# Point mutations in a nanobody directed at FliW

The starting design is a 112-residue nanobody modelled against the flagellar assembly factor FliW from Paenibacillus. All structures and binding outcomes described here are computed predictions, and none comes from an experiment.

Target sequence: MIVASTRFGKLDIPQEEIYRFVEPLFGFPELLEYAVIHQESEDIFEYLQAVGEPDLTFIVVDPFTLFPEYEFDLNDVWKKRLSIDSAEDIEVKVILTVRSQSDITANLKAPIIFNTRNKNAVQIVLDNSPYSIQHSLLGGEK

Starting nanobody sequence: EVQLVESGGGLVQAGGSLRLSCVASGITFGFPIMAWYRQPPGNERDWVATIVGDFIKYADSVKGRFTVSRDNAKNTLYLQMNSLEPEDTATYYCWDYVAFIWGQGTLVTVSS

Co-folded model of the target and the binder:
């Protein structure tokens, strides 16, 4: 299918590569389909492009690479809702918010869980975790 | 308004070294979220390294041979390339993840 993006132009993406969110991303209740765009598979940054909204592109990053102590348990409710059969099918990304070149944060409290096998996805909240929704990438409040 | 200009490419013998520069203009100096990519002749663009502030990750093919550094006062990102191999022959580009822009590229040719 053709996915239009203000950032990347028109992309011809196979239908089977489109992620479907089992619940909408927080703040975007009418958008359930997203394409993951990367320029190289080993790069830690990717883009999450809303299907049907060309102006909505998120910058997403592998939190385990940037923050080696980042960890959480995915509960059985979400494993069932995402139809997860194997840990090998799971990828985790967090959204970056760029407010300025000096104010860039990662939402470590609400990771996005992708099932790479069936293309189901969801953003979850880590209710009992110490993680911040606005974790600064600039070394905090220095 | 943001522009990236790479320089420092050239012809070098295998085993040699080069330092590439990527000069950024039109941005307020701050926190780099940038990458080096390369495109070998007739091939797709390959990821080389990513910098997020002080965090740097390298592709396995260049790890231990290439080093990314920066000079914040000059708005410049560097790629130090040591122990060059003919397979490193490519046009090297810098990429700004936030501005969504590529530089024009600088050609590196490694002869055997």
């Amino acid at each position: 299918m053709i996915v239009a993006s203000t950032r990347f132009g028109k992309l011809d993406i196979p239908q089977e590569e489109i992620y479907r969110f089992v619940e909408p991303l927080f703040g975007f209740p009418e958008l359930l389909e997203y394409a993951v765009i990367h320029q190289e598979s080993e790069d830690i940054f990717e883009y999450l492009q809303a299907v049907g909204e060309p102006d909505l592109t998120f910058i997403v990053v592998d939190p385990f690479t940037l923050f080696p102590e980042y960890e959480f348990d995915l509960n059985d409710v979400w494993k069932k809702r995402l139809s997860i059969d194997s840990a090998e099918d799971i990828e985790v990304k967090v959204i970056l918010t760029v407010r300025s070149q000096s104010d860039i944060t990662a939402n470590l409290k609400a990771p996005i869980i992708f099932n790479t096998r069936n293309k189901n996805a969801v953003q979850i909240v880590l209710d009992n975790s110490p993680y911040s929704i606005q974790h600064s990438l600039l070394g905090g409040e220095k | 308004e943001v522009q990236l200009v790479e320089s420092g490419g050239g012809l070098v013998q295998a085993g040699g070294s080069l330092r590439l520069s990527c000069v950024a203009s039109g941005i307020t100096f701050g926190f780099p979220i940038m990458a080096w990519y390369r495109q070998p002749p007739g091939n797709e663009r390959d990821w080389v390294a990513t910098i997020v502030g002080d965090f740097i990750k390298y592709a396995d093919s260049v790890k231990g041979r290439f080093t990314v550094s920066r000079d914040n006062a000059k708005n410049t990102l560097y790629l130090q390339m040591n122990s060059l191999e003919p397979e490193d022959t490519a046009t090297y580009y810098c990429w700004d993840y936030v501005a969504f822009i590529w530089g024009q590229g600088t050609l590196v040719t490694v002869s055997s």

Residues are numbered sequentially along each chain, without an antibody numbering scheme. The nanobody engages FliW through its three variable loops (CDRs) and the adjoining framework. Binder Ile33, Thr50, Val52 and Tyr97 gather around target Phe45, while framework Tyr37 and Trp47 lie along the acidic target loop from Gln39 to Asp43. Binder Phe55 and Lys57 meet target Ile44, and binder Phe100 rests against target Arg7, Phe8 and Tyr47.

Every mutation is in the binder. Each design is made from, and compared with, the reference, meaning the best design up to that point.

(1) Ile33→Phe, in CDR1, moves predicted binding upward. Isoleucine touches target Phe45 and Ile104, and phenylalanine keeps both while also reaching Ile59 and Leu96. The larger ring probably fills this hydrophobic patch on the target's strands more completely. Neighbouring contacts shift too, and binder Thr50 loses its hydrogen bond to target Asp43. This design becomes the reference.

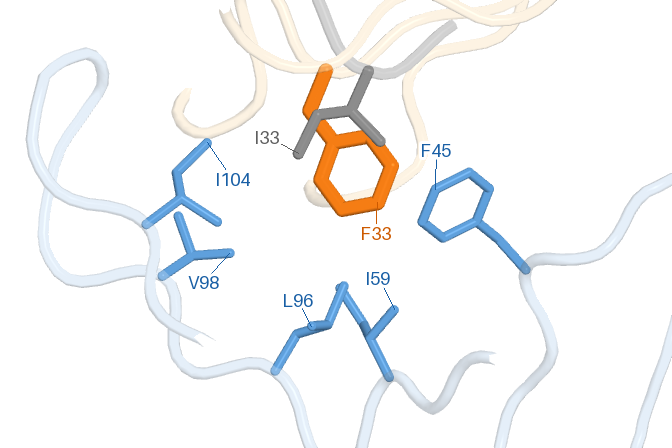
Ile33→Phe, with the old side chain in gray, the new one in orange, and target Phe45, Ile59, Leu96, Val98 and Ile104 in blue. Here and below, any dashes link polar atoms that lie close in one sampled model; the discussion ignores those that don't recur across predictions.

(2) The next design carries Tyr97→Leu, in CDR3, and its predicted binding is far weaker than that of the reference. Tyrosine lies against target Asp43 and Phe45, hydrogen bonds to Asp43, and makes a backbone hydrogen bond to target Tyr47. The variant cannot be placed reliably, so its contacts are unknown, but leucine lacks both the ring and the hydroxyl that suit this partly polar site. Tyr97 stays.

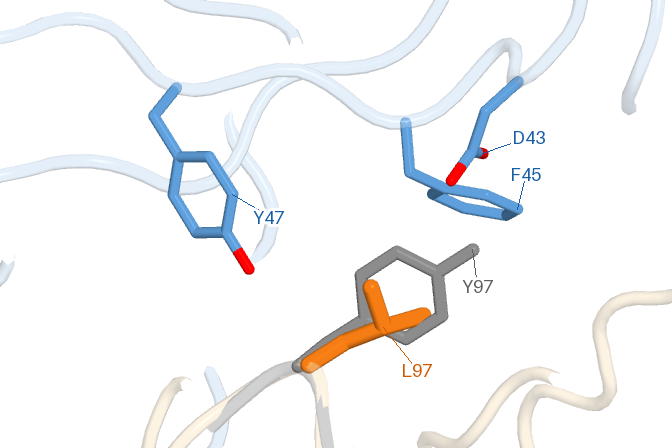
Tyr97→Leu laid onto the reference pose, beside target Asp43, Phe45 and Tyr47.

(3) Lys57→Phe, in CDR2, seems to help predicted binding. Lysine contacts target Ile44 and Thr65, whereas phenylalanine meets Ile44, Phe45 and Leu66. These partners are all hydrophobic, so a nonpolar ring plausibly covers them better than a flexible chain whose charged tip prefers water. Phe57 is carried forward alongside Phe33.

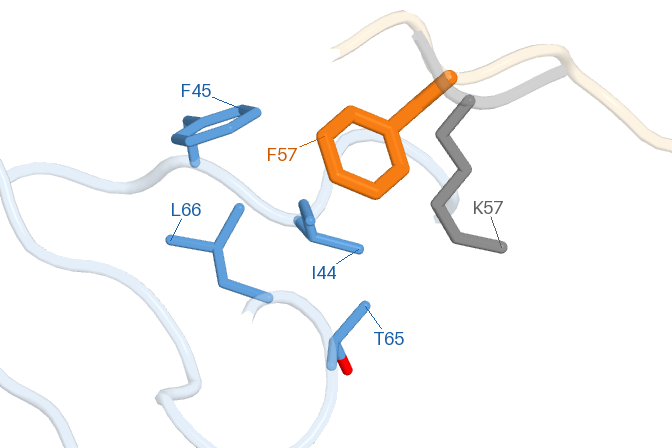
Lys57→Phe with target Ile44, Phe45, Thr65 and Leu66.

(4) Bearing Tyr97→Phe, the nanobody is predicted to bind much less strongly. The ring still meets target Phe45 and the backbone bond to target Tyr47 survives, but position 97 loses its hydrogen bond and contact with target Asp43. Binder Trp47 and Thr50 now bond to that aspartate, apparently without compensating. Since only the hydroxyl is removed, its bond to the carboxylate is probably central to the interface. The reference stands.

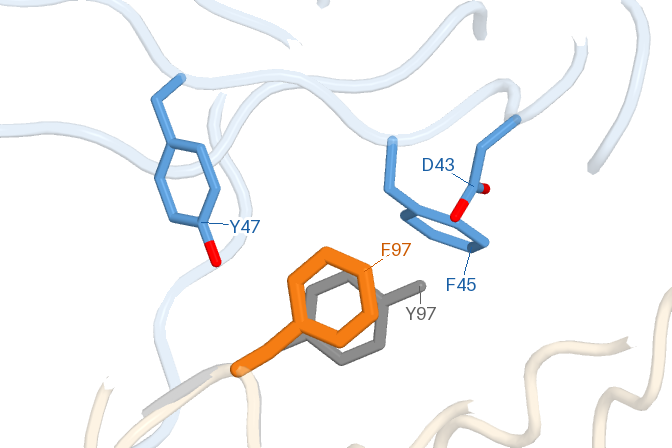
Tyr97→Phe with target Asp43, Phe45 and Tyr47.

(5) It would seem that Phe100→Gln, in CDR3, leaves computed affinity far lower. Phenylalanine sits against target Arg7, Phe8 and Tyr47, while the glutamine variant has no dependable binding pose. Aromatic rings and the flat end of an arginine are good partners for a phenyl group, and a flexible polar amide is probably a poor substitute. The mutation is dropped.

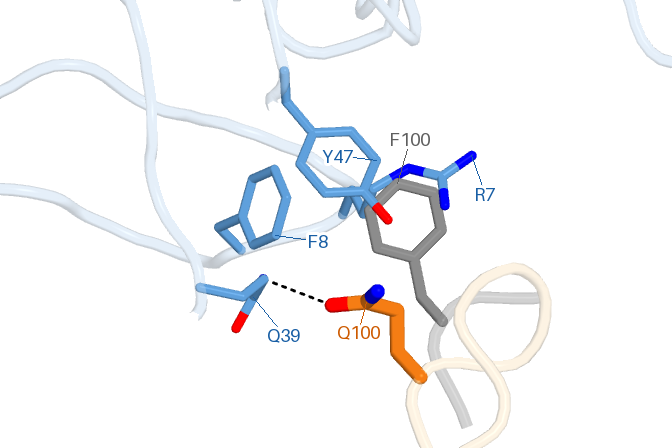
Phe100→Gln with target Arg7, Phe8, Gln39 and Tyr47.

(6) For Trp95→Thr, in CDR3, the verdict is greatly worsened predicted binding. In the reference, tryptophan leans on target Gln39. Threonine makes no persistent target contact, and binder Tyr97 no longer sits closely against target Asp43. The large ring may therefore both reach the target and support its neighbour. Trp95 is retained.

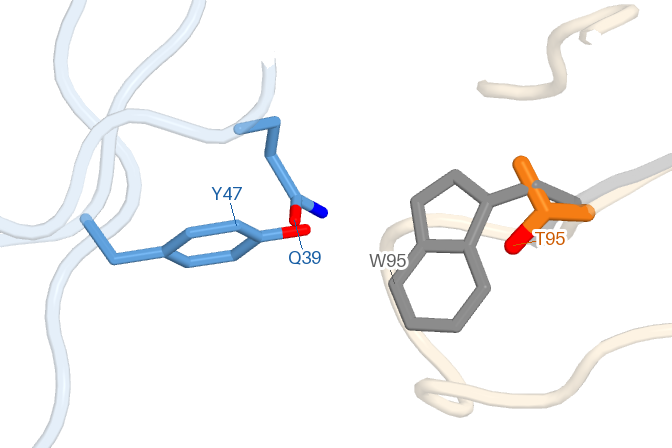
Trp95→Thr with target Gln39 and Tyr47.

(7) Phe100→Arg sends predicted binding sharply downward. As with glutamine, no trustworthy pose emerges to show what replaces the ring's contacts with target Arg7, Phe8 and Tyr47. A positive charge near Arg7 could be unfavorable, but loss of the hydrophobic ring is the simpler explanation for both variants. Phe100 stays.

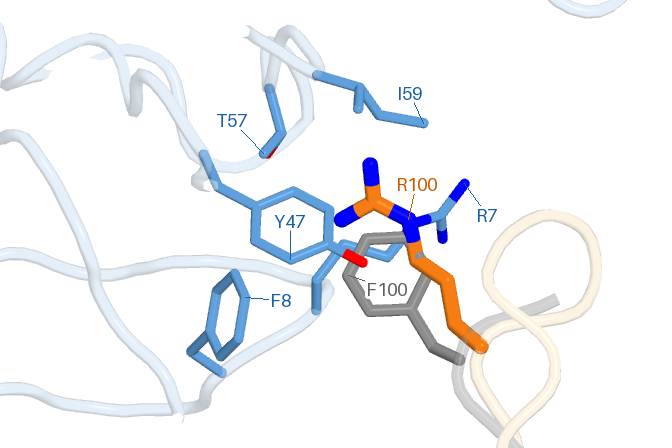
Phe100→Arg laid onto the reference pose, beside target Arg7, Phe8, Tyr47, Thr57 and Ile59.

(8) The design assessed here is Asp54→Asn, in CDR2, and its modelled binding is on par with the reference. Both residues form a backbone-to-backbone hydrogen bond with target Leu137 and touch Leu138. Aspartate also bonds to the target backbone at Gly139, whereas asparagine does so at Leu138. The negative charge thus appears dispensable when shape and polarity are preserved. The reference keeps Asp54.

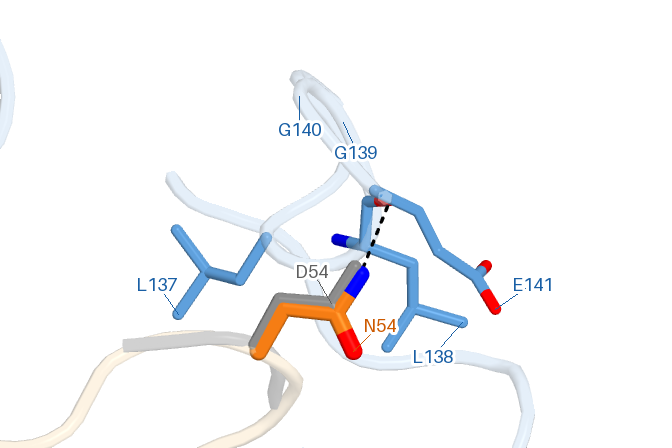
Asp54→Asn with target Leu137, Leu138, Gly139, Gly140 and Glu141.

(9) Asp54→Val appears to hurt predicted binding severely. Aspartate lies along the target loop from Leu137 to Gly139, but with valine the nanobody's placement becomes uncertain. The branched, nonpolar side chain cannot hydrogen bond and may also strain the local CDR2 backbone. It is not adopted.

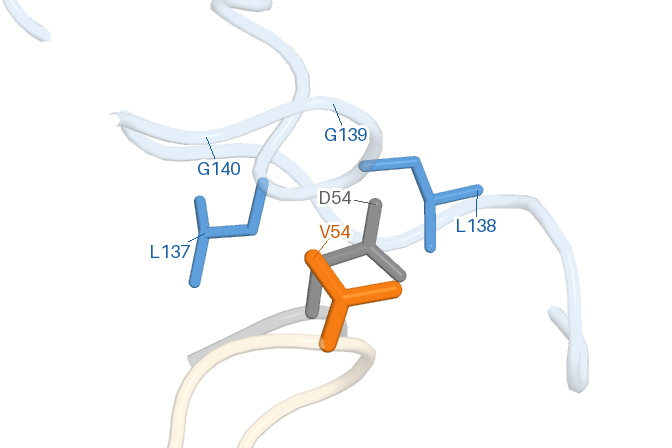
Asp54→Val laid onto the reference pose, beside target Leu137, Leu138, Gly139 and Gly140.

(10) With Asp54→Tyr, the nanobody is expected to bind far less strongly. It adopts a different pose, in which position 54 leaves the target's Leu137 loop, contacts target Arg7, Phe8, Tyr47 and Ile59, and bonds to the backbone of Thr57. These contacts belong to a less favorable arrangement, suggesting that the bulky ring fits poorly at the original site. The reference is unchanged.

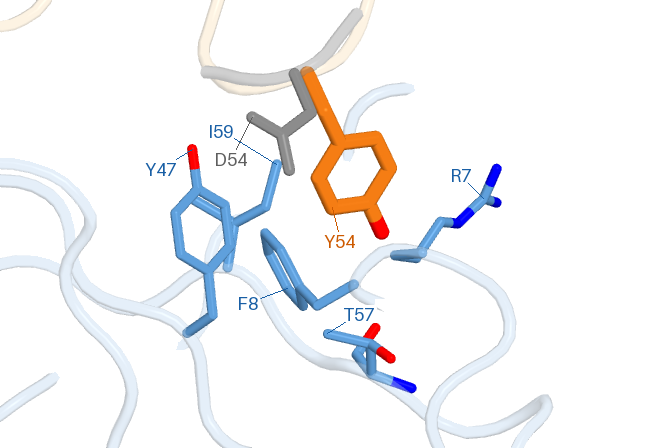
Asp54→Tyr with the earlier binder laid onto the new pose, beside target Arg7, Phe8, Tyr47, Thr57 and Ile59.

(11) Trp95→Glu would seem to leave predicted affinity much lower. The contact with target Gln39 disappears, and glutamate finds no lasting partner. Binder Thr50 regains its bond to target Asp43, and binder Asp46 is no longer near the like-charged target Glu40, but neither change rescues the design. The added charge may suit this acidic region poorly, although the threonine result points to the missing ring as the shared cause. Trp95 stays.

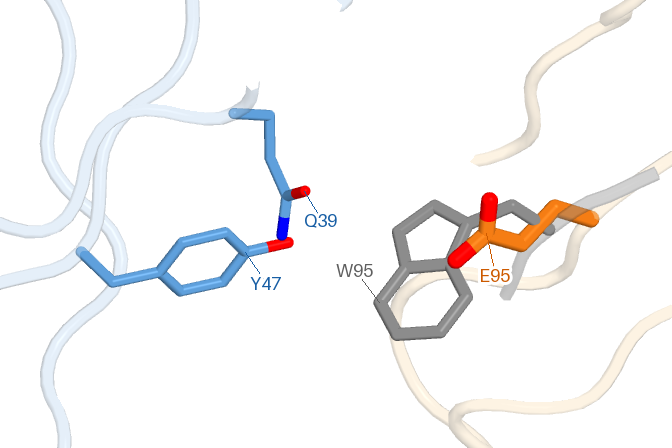
Trp95→Glu with target Gln39 and Tyr47.

(12) The computed verdict on Phe29→Tyr, in CDR1, is improved binding. Either residue only grazes target Gln101, so direct contact does not explain the gain. Elsewhere, binder Phe31 gains a backbone hydrogen bond to Gln101, binder Asn72 also bonds to it, and binder Phe33 reaches target Val98. The hydroxyl may act indirectly by adjusting how CDR1 sits. Tyr29 joins Phe33 and Phe57 in the reference.

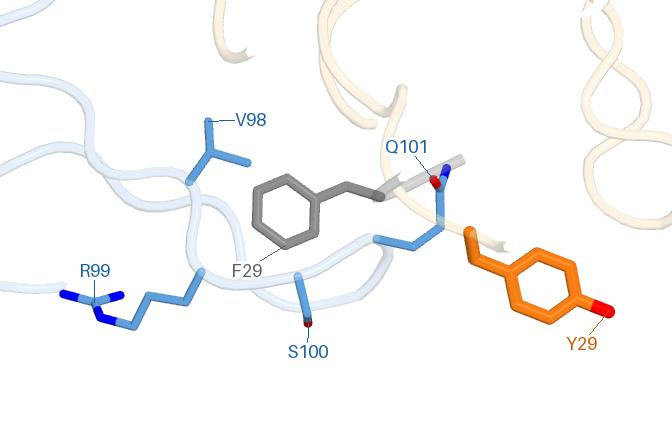
Phe29→Tyr with target Val98, Arg99, Ser100 and Gln101.

(13) Phe57→Ile moves predicted binding in no clear direction. Isoleucine touches the same target residues, Ile44, Phe45 and Leu66, and binder Asp60 is no longer close to the like-charged target Glu42. The patch seems to need hydrophobic bulk without requiring an aromatic ring. Phe57 remains in the reference.

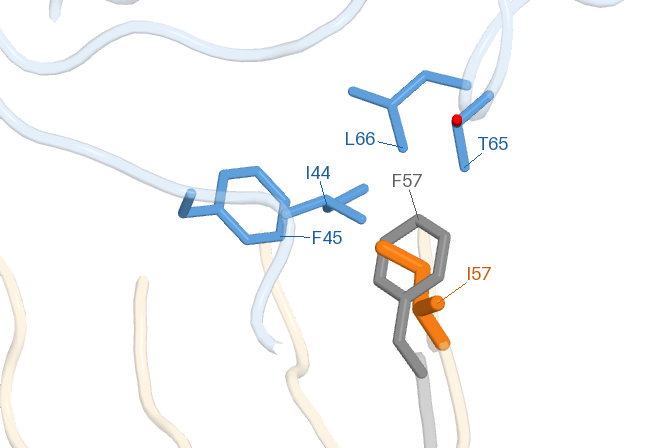
Phe57→Ile with target Ile44, Phe45, Thr65 and Leu66.

(14) This design carries Val98→Leu, in CDR3, and its predicted binding is weaker than that of the reference. Either side chain contacts the target's own Val98. However, binder Phe33 loses its contact with that valine, and binder Phe31 loses its backbone bond to target Gln101. The longer leucine may nudge CDR1 away from the target. The binder keeps valine.

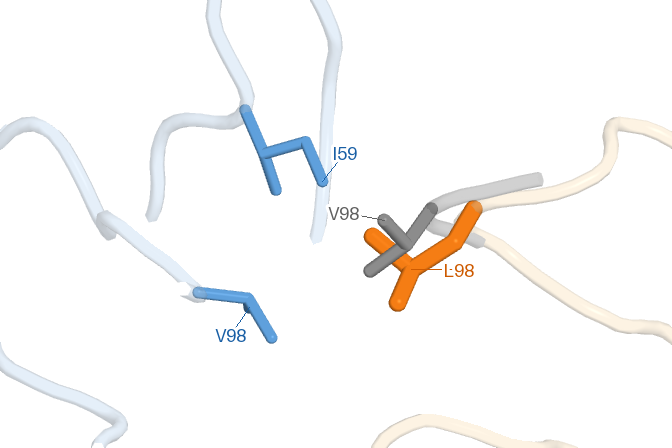
Binder Val98→Leu with target Ile59 and Val98.

(15) Phe33→Tyr seems to hurt modelled binding greatly. In the reference, phenylalanine nestles among target Phe45, Ile59, Leu96 and Val98, while the tyrosine variant yields no reliable pose. A hydroxyl in these nonpolar surroundings would probably be crowded, or would shed water without gaining a hydrogen bond in return. Phe33 is retained.

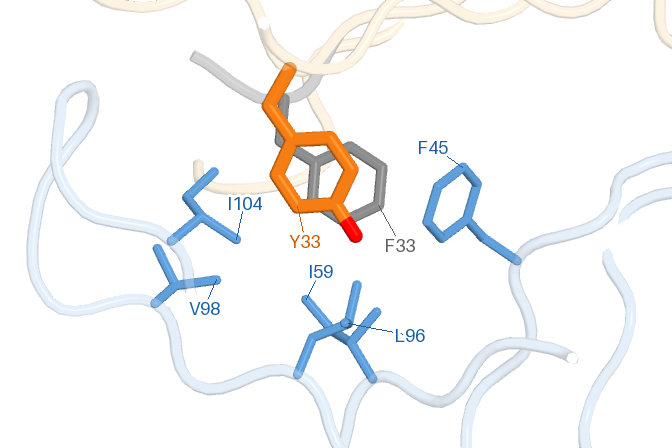
Phe33→Tyr with target Phe45, Ile59, Leu96, Val98 and Ile104.

(16) Carrying Asp54→Ser, the nanobody is predicted to bind much more weakly. Serine keeps the contacts with target Leu137 and Leu138, and bonds to the backbone of Leu138 in place of Gly139. The tolerated asparagine does the same, so local contacts do not explain the drop. More distant changes may contribute: binder Phe31 loses its bond to target Gln101, binder Tyr37 leaves target Glu40, and binder Glu44 approaches that like charge. Asp54 stays.

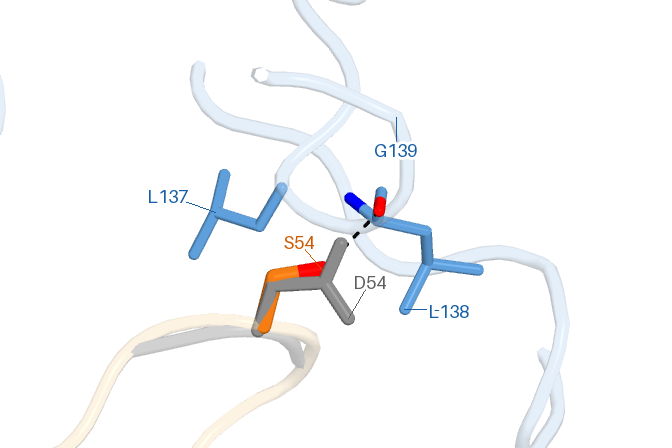
Asp54→Ser with target Leu137, Leu138 and Gly139.

(17) It appears that Trp95→Tyr leaves computed affinity about where it was. Tyrosine preserves the contact with target Gln39 and adds a hydrogen bond to target Tyr47, with no evident net benefit. Set beside threonine and glutamate, this suggests that a large aromatic side chain is what matters here. The reference keeps Trp95.

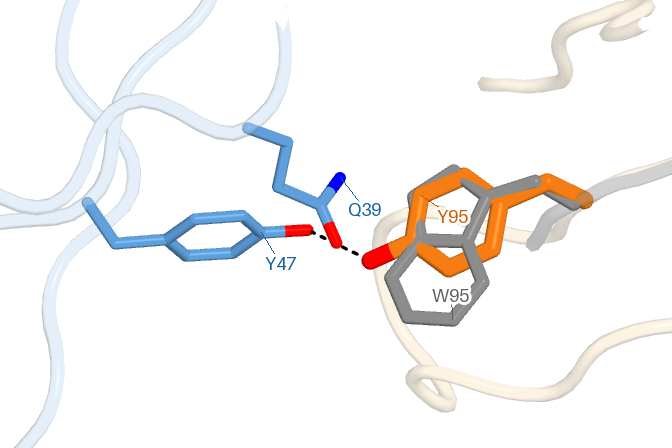
Trp95→Tyr with target Gln39 and Tyr47.

(18) For Phe57→His, the prediction is worsened binding. Histidine touches target Ile44 and Thr65, as the original lysine does, and gives up Phe45 and Leu66. Because isoleucine is tolerated, the likely cause is the more polar ring's poorer coverage of the hydrophobic patch. The mutation is dropped.

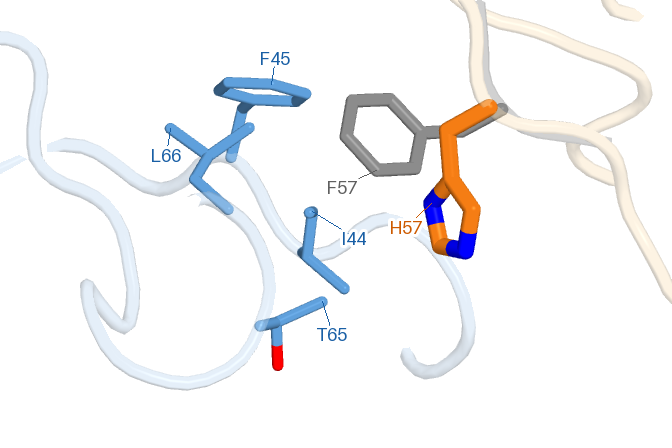
Phe57→His with target Ile44, Phe45, Thr65 and Leu66.

The best design overall is Phe29→Tyr + Ile33→Phe + Lys57→Phe. Its predicted binding is far better than that of the starting design, and its interface is modelled with moderate confidence.

Final nanobody sequence: EVQLVESGGGLVQAGGSLRLSCVASGITYGFPFMAWYRQPPGNERDWVATIVGDFIFYADSVKGRFTVSRDNAKNTLYLQMNSLEPEDTATYYCWDYVAFIWGQGTLVTVSS

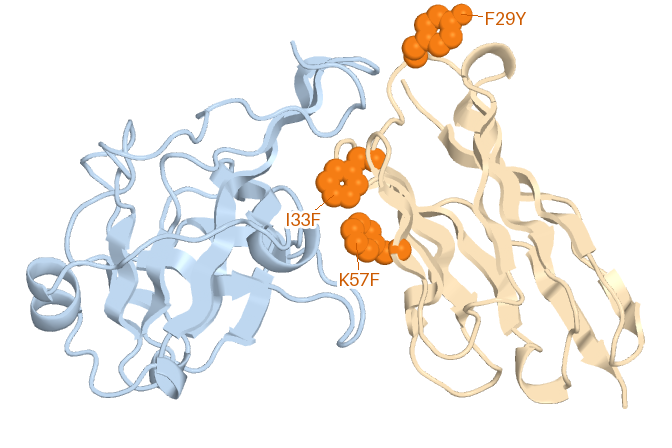
The final complex, with the target in pale blue, the binder in pale orange, and side chains that differ from the start as orange spheres.

Against FliW, the predictions favor hydrophobic coverage around target Phe45. At binder position 33, phenylalanine does best, extending to target Ile59, Leu96 and Val98. At binder position 57, phenylalanine or isoleucine covers target Ile44, Phe45 and Leu66. In CDR3, the favored residues are tyrosine at 97, whose hydroxyl bonds to target Asp43, phenylalanine at 100 against target Arg7, Phe8 and Tyr47, tryptophan or tyrosine at 95 against target Gln39, and the compact valine at 98. Aspartate or asparagine suits binder position 54, beside the target's Leu137 loop. Tyrosine is preferred at binder position 29, apparently for its indirect effect on hydrogen bonds to target Gln101.

The predictions argue against adding a hydroxyl at binder position 33 or removing the one at 97, placing lysine or histidine at 57, giving up the rings at 95 and 100, or lengthening 98 to leucine. They also disfavor valine, tyrosine and serine at 54, where only the closest chemical relative of aspartate is tolerated among those tried.